# Designing a nanobody against a DUF2605 protein

The target is a DUF2605 domain-containing protein from Synechococcales, and the sequence used here may be just one domain of it. Its site is a helical surface of leucines and aromatic residues, interspersed with polar side chains.

Target sequence: MGFSSPTPEPQSPGVLLDQLLGSLLDDFSSWFERGLLLLDHCPEAVMPQDQQLILRDHLVQARKELCAATSLRQAAPIPMALEMETLAPWHQLVLSVWNLSAALRRHGVALP

Starting nanobody (VHH, 112 residues): EVQLVESGGGLVQAGGSLRLSCVASGITISTASMAWYRQPPGNERDWVATIYKEGAIYADSVKGRFTVSRDNAKNTLYLQMNSLEPEDTATYYCWDFKRMIWGQGTLVTVSS

Predicted structure:
């Protein structure tokens, strides 16, 4: 059983890096946007206001980093090692968003 | 319905090796961004590793010792853990980045 479909030309290293970066940025962007939305509906009983401000600041900063990465992706190739080294804090931030979502659900908060 | 089922945990001596499995249903693992997180006893979950279509990234604490991989035919994600240390003791969870779904976890205990 074989499909024959058009295969693009072998891609340059810059195009392969672009595809990887694009996938990463899409995933993180969705999480950070959800985090900000969840904070907009978060009562102090679920997370104290000072903690909400800290998380919001982290999400805002991470979105700025995403925007910068998107801009660099459209320019000359950038070092992937440096961008990969910064991804660990984003993974922990995603966990913080998930924890907030779970806490809101346990508290019965209706989310848009 | 998407489900993730982790297995392969157990008791192992320091310096030993263990391979964890995460069998997925309801999603196609070959195109999913999947991650491993772990929760040490009495602590918050920490990120361990993420696999993307084009590669994988690791937390500094496990780099060089752990390897994430997948078997698309079995729709299964693996975490190969070598040179285990007592600090690696935790419940290990696989996670679907896009669907916000955790498995039930598998306990790894590393004795000195």
């Amino acid at each position: 059983m074989g499909f024959s479909s058009p295969t693009p030309e072998p891609q340059s290293p810059g195009v392969l890096l672009d595809q990887l970066l694009g996938s990463l940025l899409d995933d993180f962007s969705s999480w950070f946007e959800r985090g900000l939305l969840l904070l907009d509906h978060c009562p102090e009983a679920v997370m104290p206001q000072d903690q909400q401000l800290i998380l919001r600041d982290h999400l805002v900063q991470a979105r700025k980093e995403l925007c910068a990465a998107t801009s660099l992706r459209q320019a000359a190739p950038i070092p992937m090692a440096l961008e990969m080294e910064t991804l660990a804090p984003w993974h922990q931030l995603v966990l913080s968003v998930w924890n907030l979502s779970a806490a809101l659900r346990r508290h019965g908060v209706a989310l848009p | 319905e998407v489900q993730l089922v982790e297995s392969g945990g157990g008791l192992v001596q320091a310096g030993g090796s263990l391979r964890l499995s995460c069998v997925a249903s309801g999603i196609t693992i070959s195109t999913a961004s999947m991650a491993w997180y772990r929760q040490p006893p009495g602590n918050e979950r920490d990120w361990v590793a993420t696999i993307y279509k084009e590669g994988a990234i690791y937390a500094d604490s496990v780099k060089g010792r752990f390897t994430v991989s997948r078997d698309n035919a079995k729709n299964t994600l693996y975490l190969q853990m070598n040179s285990l240390e007592p600090e690696d003791t935790a419940t290990y969870y696989c996670w679907d980045f896009k669907r916000m779904i955790w498995g039930q976890g598998t306990l790894v205990t590393v004795s000195s």

Nothing here comes from a binding experiment: every structure and outcome is a computed prediction. Numbering is sequential along each chain and follows no antibody scheme. Edits are always in the binder, and each variant is made from the working design, the best so far, and compared with it.

At the start, CDR2 meets target L20, L24, M84, L87 and H91, CDR3 lies against target D27, F28, W31, H91 and V94, and CDR1 reaches target D27. The framework also takes part, around target A88, H91, Q92, L95 and W98.

## 1. T50→E

Binder T50, in CDR2, rests against target H91 and hydrogen-bonds to it. With glutamate there, the variant ranks far worse and is dropped. No reliable complex emerges, so the cause is uncertain. These surroundings may not accommodate a longer, charged side chain.

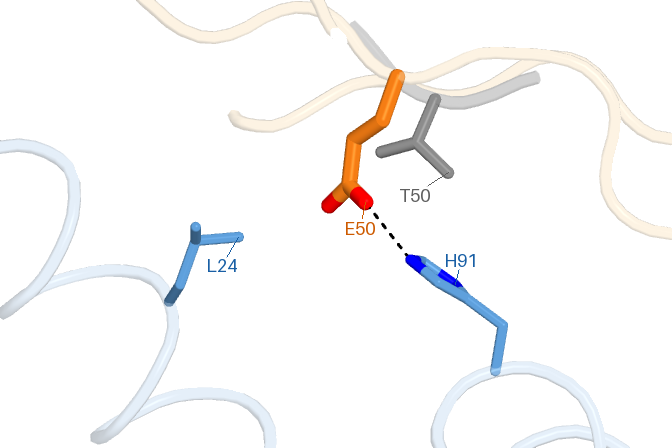
T50→E beside target L24 and H91, with the old side chain gray, the new one orange and target residues blue, as in all close-ups. Dashes in these pictures mark polar contacts in a single prediction; the description keeps to bonds found in a majority of the models.

## 2. T50→S/E54→A/F97→S

In CDR2, T50 bonds to target H91 and E54 touches target L20. F97, in CDR3, lies against target D27, F28 and H91, and a backbone hydrogen bond links it to target W31.

Shrinking all three is predicted to be very harmful, and the starting design stays. The binder has no well-defined placement. Losing a large hydrophobic ring is a plausible cause, but the edits cannot be separated.

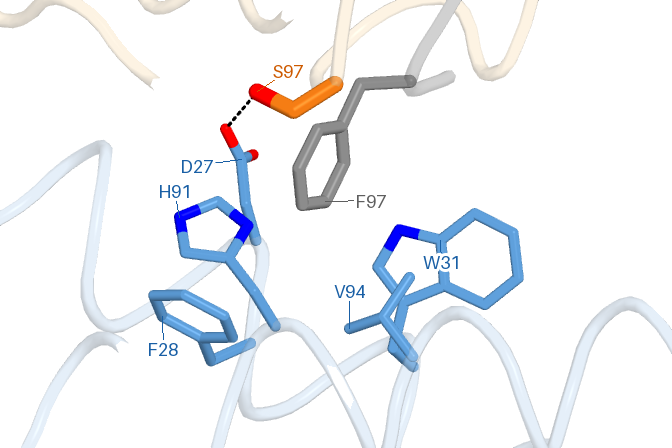
F97→S with target D27, F28, W31, H91 and V94.

## 3. Y52→S/I57→L/F97→W

In CDR2, Y52 covers target L20 and L24, while I57 meets target M84, L87 and H91. F97 sits by target D27, F28, W31 and H91.

This variant ranks far worse and is discarded, again without a dependable pose. It removes one ring, enlarges another and reshapes an aliphatic side chain, and any of these could spoil the fit.

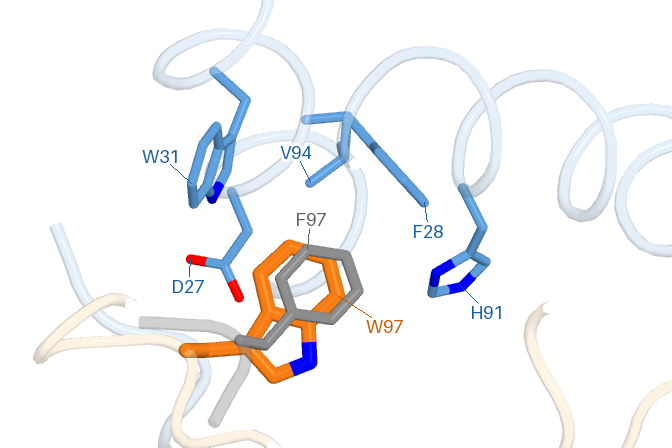
F97→W with target D27, F28, W31, H91 and V94.

## 4. Y52→V/G55→D/M100→E

Y52 lies on target L20 and L24, nearby G55 makes no lasting contact, and M100, in CDR3, touches target W31. The combination is predicted to be helpful and becomes the working design.

V52 keeps both leucine contacts, and D55 reaches target L20 as binder E54 lets go of it. E100 lies along target W31 and W98, with a backbone hydrogen bond to W98. It also hydrogen-bonds to target S101 and forms salt bridges with target R34 and R105. An acid suits those arginines and may explain the gain, though no variant isolates it.

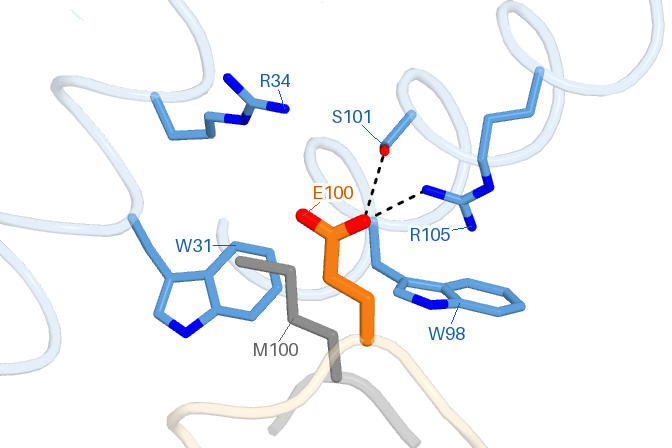
M100→E with target W31, R34, W98, S101 and R105.

## 5. D55→M

Binder D55 touches only target L20. Methionine is predicted to be harmless but no real advance, so D55 stays. M55 spreads across target L17, L20 and L21, as a flexible nonpolar chain can. The contacts do not explain why this wider coverage leaves the ranking about the same.

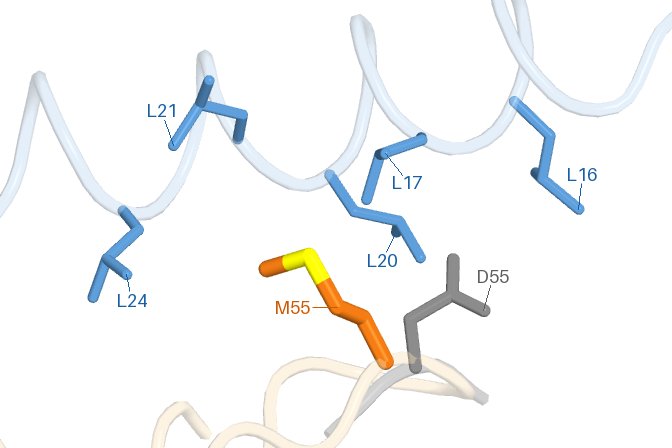
D55→M with target L16, L17, L20, L21 and L24.

## 6. V52→L/F97→L/E100→F

V52 meets target L20 and L24, and F97 adjoins target D27, F28, W31 and H91. E100 touches target W31 and W98 and bonds to the polar residues nearby. The variant ranks worse and is not kept.

L52 adds target L17, while L97 gains target V94 but loses H91. F100 still touches both tryptophans, without the salt bridges or hydrogen bonds. Losing those links, or the ring at binder position 97, could outweigh the extra nonpolar contact.

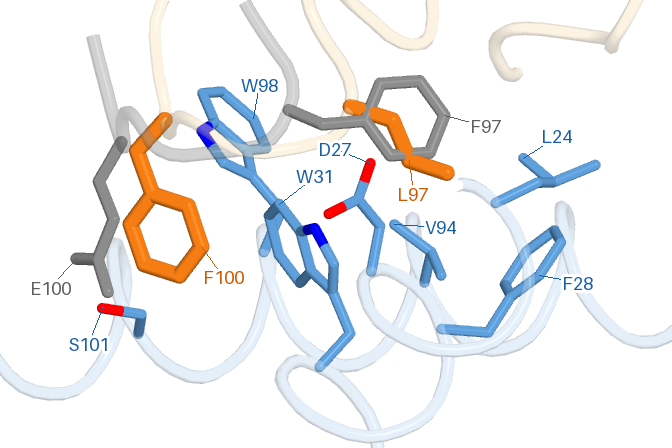
F97→L/E100→F with target L24, D27, F28, W31, V94, W98 and S101.

## 7. S33→H/T50→E/D55→M

S33, in CDR1, hydrogen-bonds to target D27. T50 does the same with target H91, and D55 touches target L20. Together these edits rank better, and all three enter the working design.

H33 keeps the bond to target D27, E50 both bonds to and presses against target H91, and M55 covers target L20, L21 and L24. In the framework, Y37 now bonds to the side chain of target H91 instead of its backbone, D46 bonds to target Q92, and W47 gains target L87.

Individually, T50→E was very harmful in the starting design and D55→M was neutral. Context evidently matters, perhaps because the binder now seats differently, and H33 cannot be given sole credit.

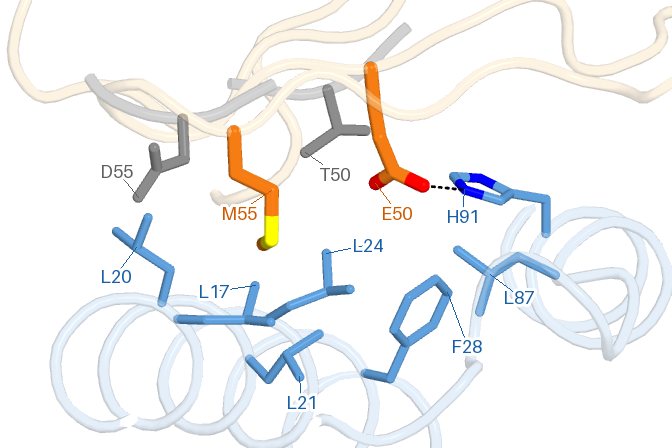
D55→M/T50→E with target L17, L20, L21, L24, F28, L87 and H91.

## 8. H33→Q/E50→T/E100→M

H33 bonds to target D27 and E50 to target H91. E100 touches target W31 and W98 and links to target S101 and R105. The prediction is that this set is very harmful, so it is left behind.

Q33 bonds to target S23 and D27, and T50 retains a bond to target H91 but loses its packing there. M100 keeps the tryptophans without the links to S101 and R105. Binder Y37 returns to the backbone of target H91, and the D46 bond and the W47 contact with target L87 disappear. This broad rearrangement may contribute to the drop.

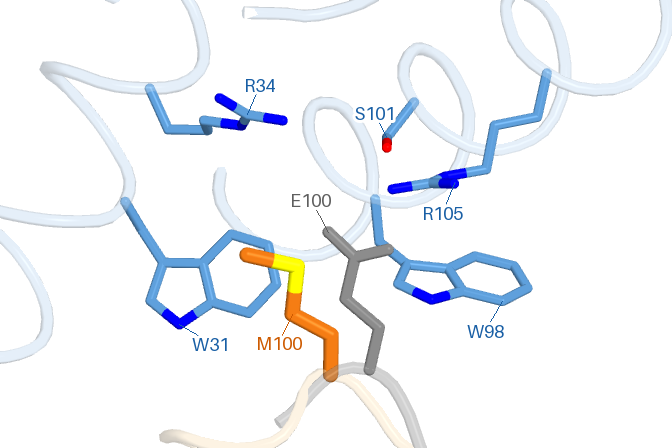
E100→M with target W31, R34, W98, S101 and R105.

## 9. V52→K/E54→K/F97→W

V52 now only grazes target L20 and S23, and E54 only grazes L20. F97 is surrounded by target D27, F28, W31, H91 and V94. The result ranks worse, leaving the working design unchanged.

K52 gains hydrogen bonds to target S23 and a salt bridge to target D27, while K54 stays peripheral. W97 loses target H91, binder Y37 loses its bond to that histidine, and binder W47 leaves target L87 and A88. The larger ring may disturb this region, although the lysines could share the blame.

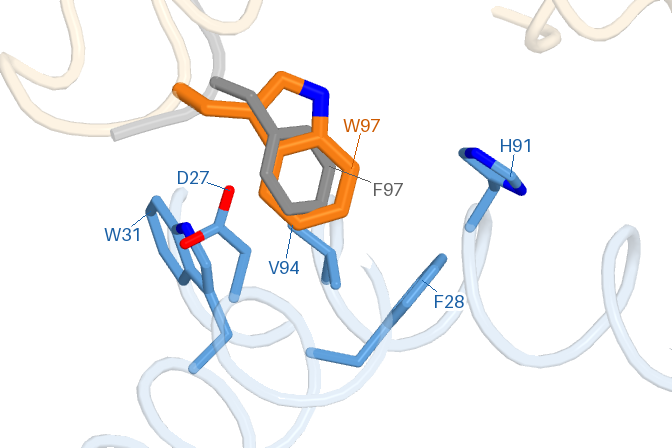
F97→W with target D27, F28, W31, H91 and V94.

## 10. E50→T/K53→G/M55→G

Within CDR2, E50 engages target H91, K53 leans on target L20, and M55 spans target L20, L21 and L24. These edits are predicted to be harmful and are not adopted.

T50 keeps only its hydrogen bond, and the glycines largely abandon the leucines. Binder Y37, D46 and W47 revert as in variant 8, which shares E50→T, hinting that position 50 influences how the framework sits. Lost leucine coverage and a more flexible loop may also count.

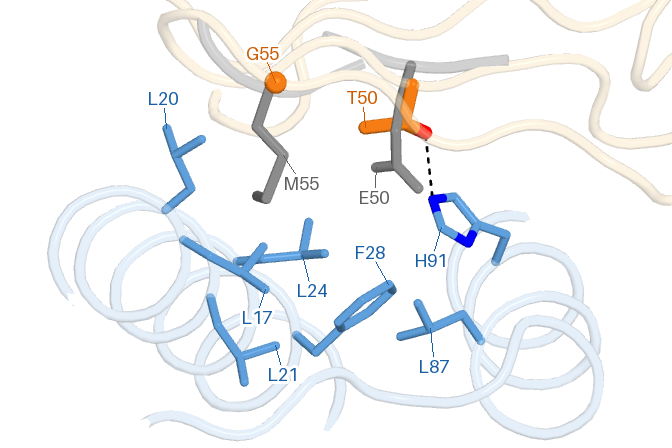
E50→T/M55→G with target L17, L20, L21, L24, F28, L87 and H91.

## 11. K98→Q

K98, in CDR3, lies against target D27 and forms a salt bridge with it. With glutamine the design ranks about the same, and K98 is retained. Q98 hardly reaches the aspartate, so the bridge seems to contribute little, as is common when water competes for both charges.

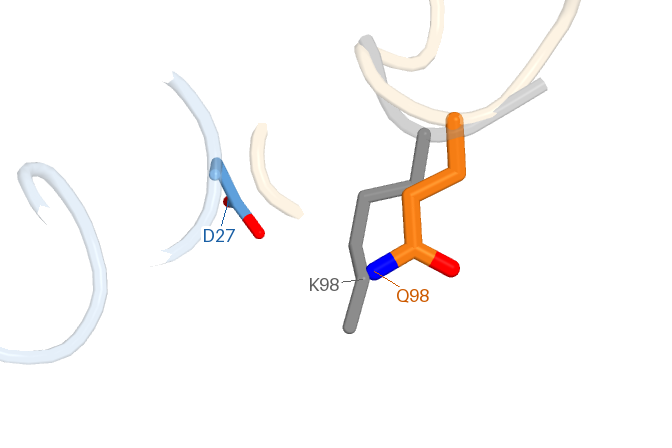
K98→Q with target D27.

## 12. W95→L

Binder W95, in CDR3, touches target W31 and V94. Leucine is predicted to be helpful here, and the edit is carried forward.

Binder L95 contacts target W98 instead. Binder F97 also gains W98, H33 gains target L24, and R45 regains target L95. The smaller side chain may let the surfaces settle together. E100 loses its links to target S101 and R105, so these appear dispensable in this arrangement.

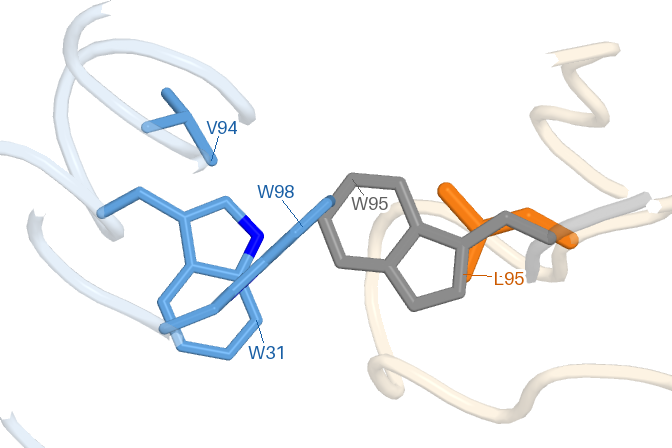
W95→L with target W31, V94 and W98.

## 13. F97→Y

F97 now nestles among target D27, F28, W31, H91, V94 and W98. Adding a hydroxyl makes the design rank far worse, and phenylalanine stays.

Y97 keeps most of these neighbours but loses target F28. Binder Y37 also parts from target H91, and H33 from target L24, although K98 regains its salt bridge. The pocket probably has little room for the hydroxyl, which would also be costly to bury.

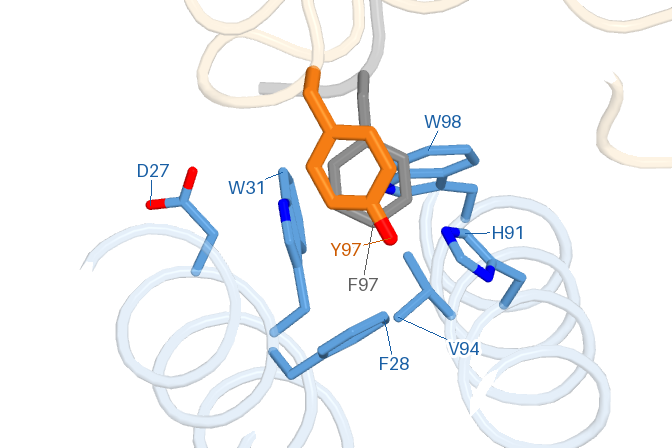
F97→Y with target D27, F28, W31, H91, V94 and W98.

## 14. V52→T/F97→V/E100→W

V52 brushes target L20, S23 and L24, F97 fills its largely aromatic pocket, and E100 rests on target W31 and W98. This trio is predicted to be very harmful and is set aside. With no trustworthy pose, the reason is open: valine may underfill the pocket, or a new tryptophan may crowd the target's own.

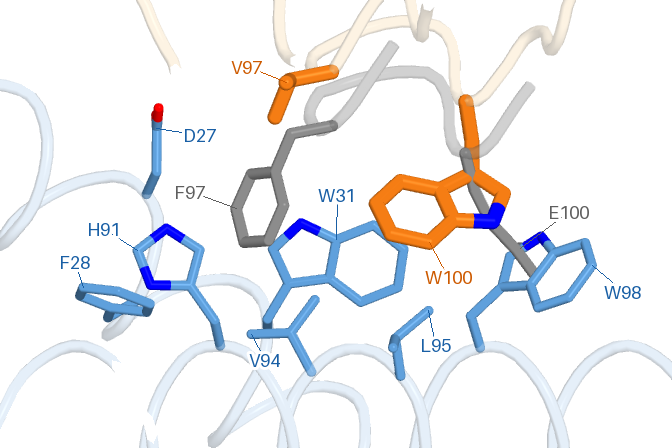
F97→V/E100→W with target D27, F28, W31, H91, V94, L95 and W98.

## 15. E50→I

E50 touches target L24 and H91 and hydrogen-bonds to the histidine. The swap is predicted to be harmless, with no clear gain, so E50 remains.

I50 keeps both packing contacts without the bond, while binder H33 shifts from target L24 toward S23. In this background, filling the space seems to matter more than charge or hydrogen bonding.

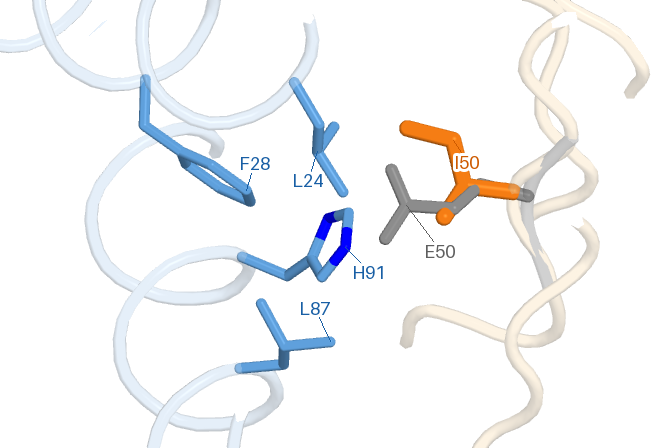
E50→I with target L24, F28, L87 and H91.

## 16. F97→I

The F97 ring lies among target D27, F28, W31, H91, V94 and W98. Isoleucine ranks far worse and is not taken up.

I97 touches only the two tryptophans and loses the backbone hydrogen bond to target W31. Binder E50 also stops packing against target H91. Hydrophobicity alone appears insufficient, presumably because a short, branched chain cannot span the pocket as a flat ring does.

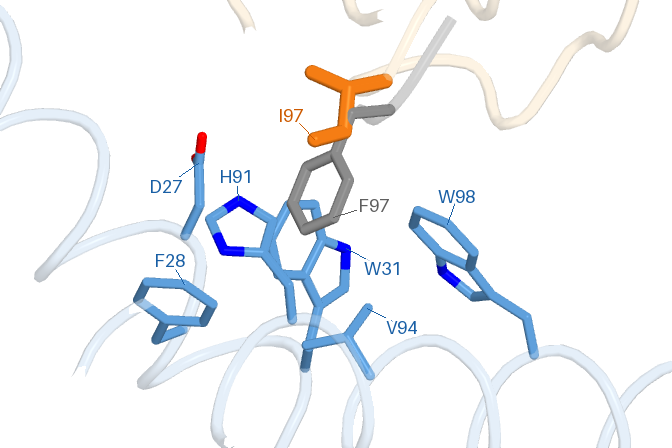
F97→I with target D27, F28, W31, H91, V94 and W98.

## 17. R99→E

R99, in CDR3, makes only glancing contact with target W31. Reversing its charge leaves the ranking essentially level, and R99 stays. E99 is just as peripheral, which likely explains the tolerance.

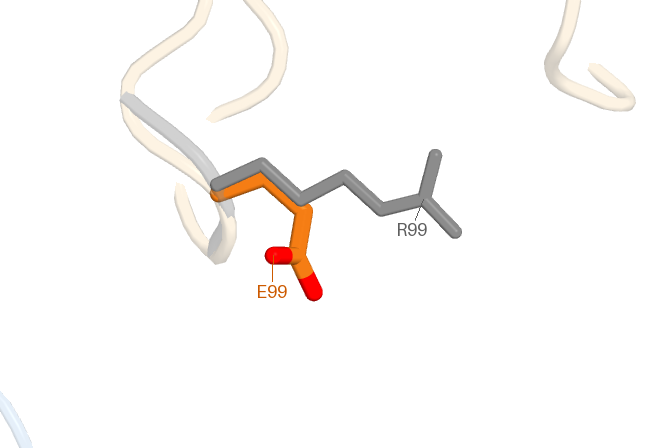
R99→E, with no target residue near enough to be drawn.

## The final design and what the target favors

The best design overall is variant 12, which ranks far better than the start and has a confidently predicted interface. It carries S33→H/T50→E/Y52→V/G55→M/W95→L/M100→E.

Final sequence: EVQLVESGGGLVQAGGSLRLSCVASGITISTAHMAWYRQPPGNERDWVAEIVKEMAIYADSVKGRFTVSRDNAKNTLYLQMNSLEPEDTATYYCLDFKREIWGQGTLVTVSS

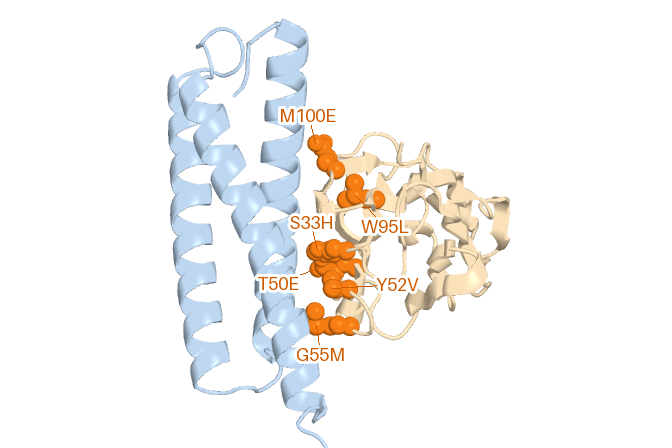
The final complex, with the target pale blue, the binder pale orange and side chains that differ from the start as orange spheres.

Above all, the predictions favor phenylalanine at binder position 97, among target F28, W31, H91, V94 and W98. Tyrosine and isoleucine each rank far worse, and every combination that replaces it also loses ground. At binder position 95, leucine is preferred to tryptophan.

Around target H91, the favored arrangement has binder Y37 and W47 alongside a position 50 that packs against the histidine. Glutamate and isoleucine serve about equally in the final background, although glutamate is very harmful when added alone to the start. Binder I57 covers target M84 and L87, and W102 covers target L95 and W98.

Binder M55 on the target's leucine patch, H33 beside target D27 and E100 beside the target's tryptophans all belong to the favored design, but their support comes only from combined edits. Binder positions 98 and 99 tolerate the changes tried.

The predictions argue against altering the F97 ring, stripping CDR2 of its side chains, and pursuing salt bridges at the expense of close packing.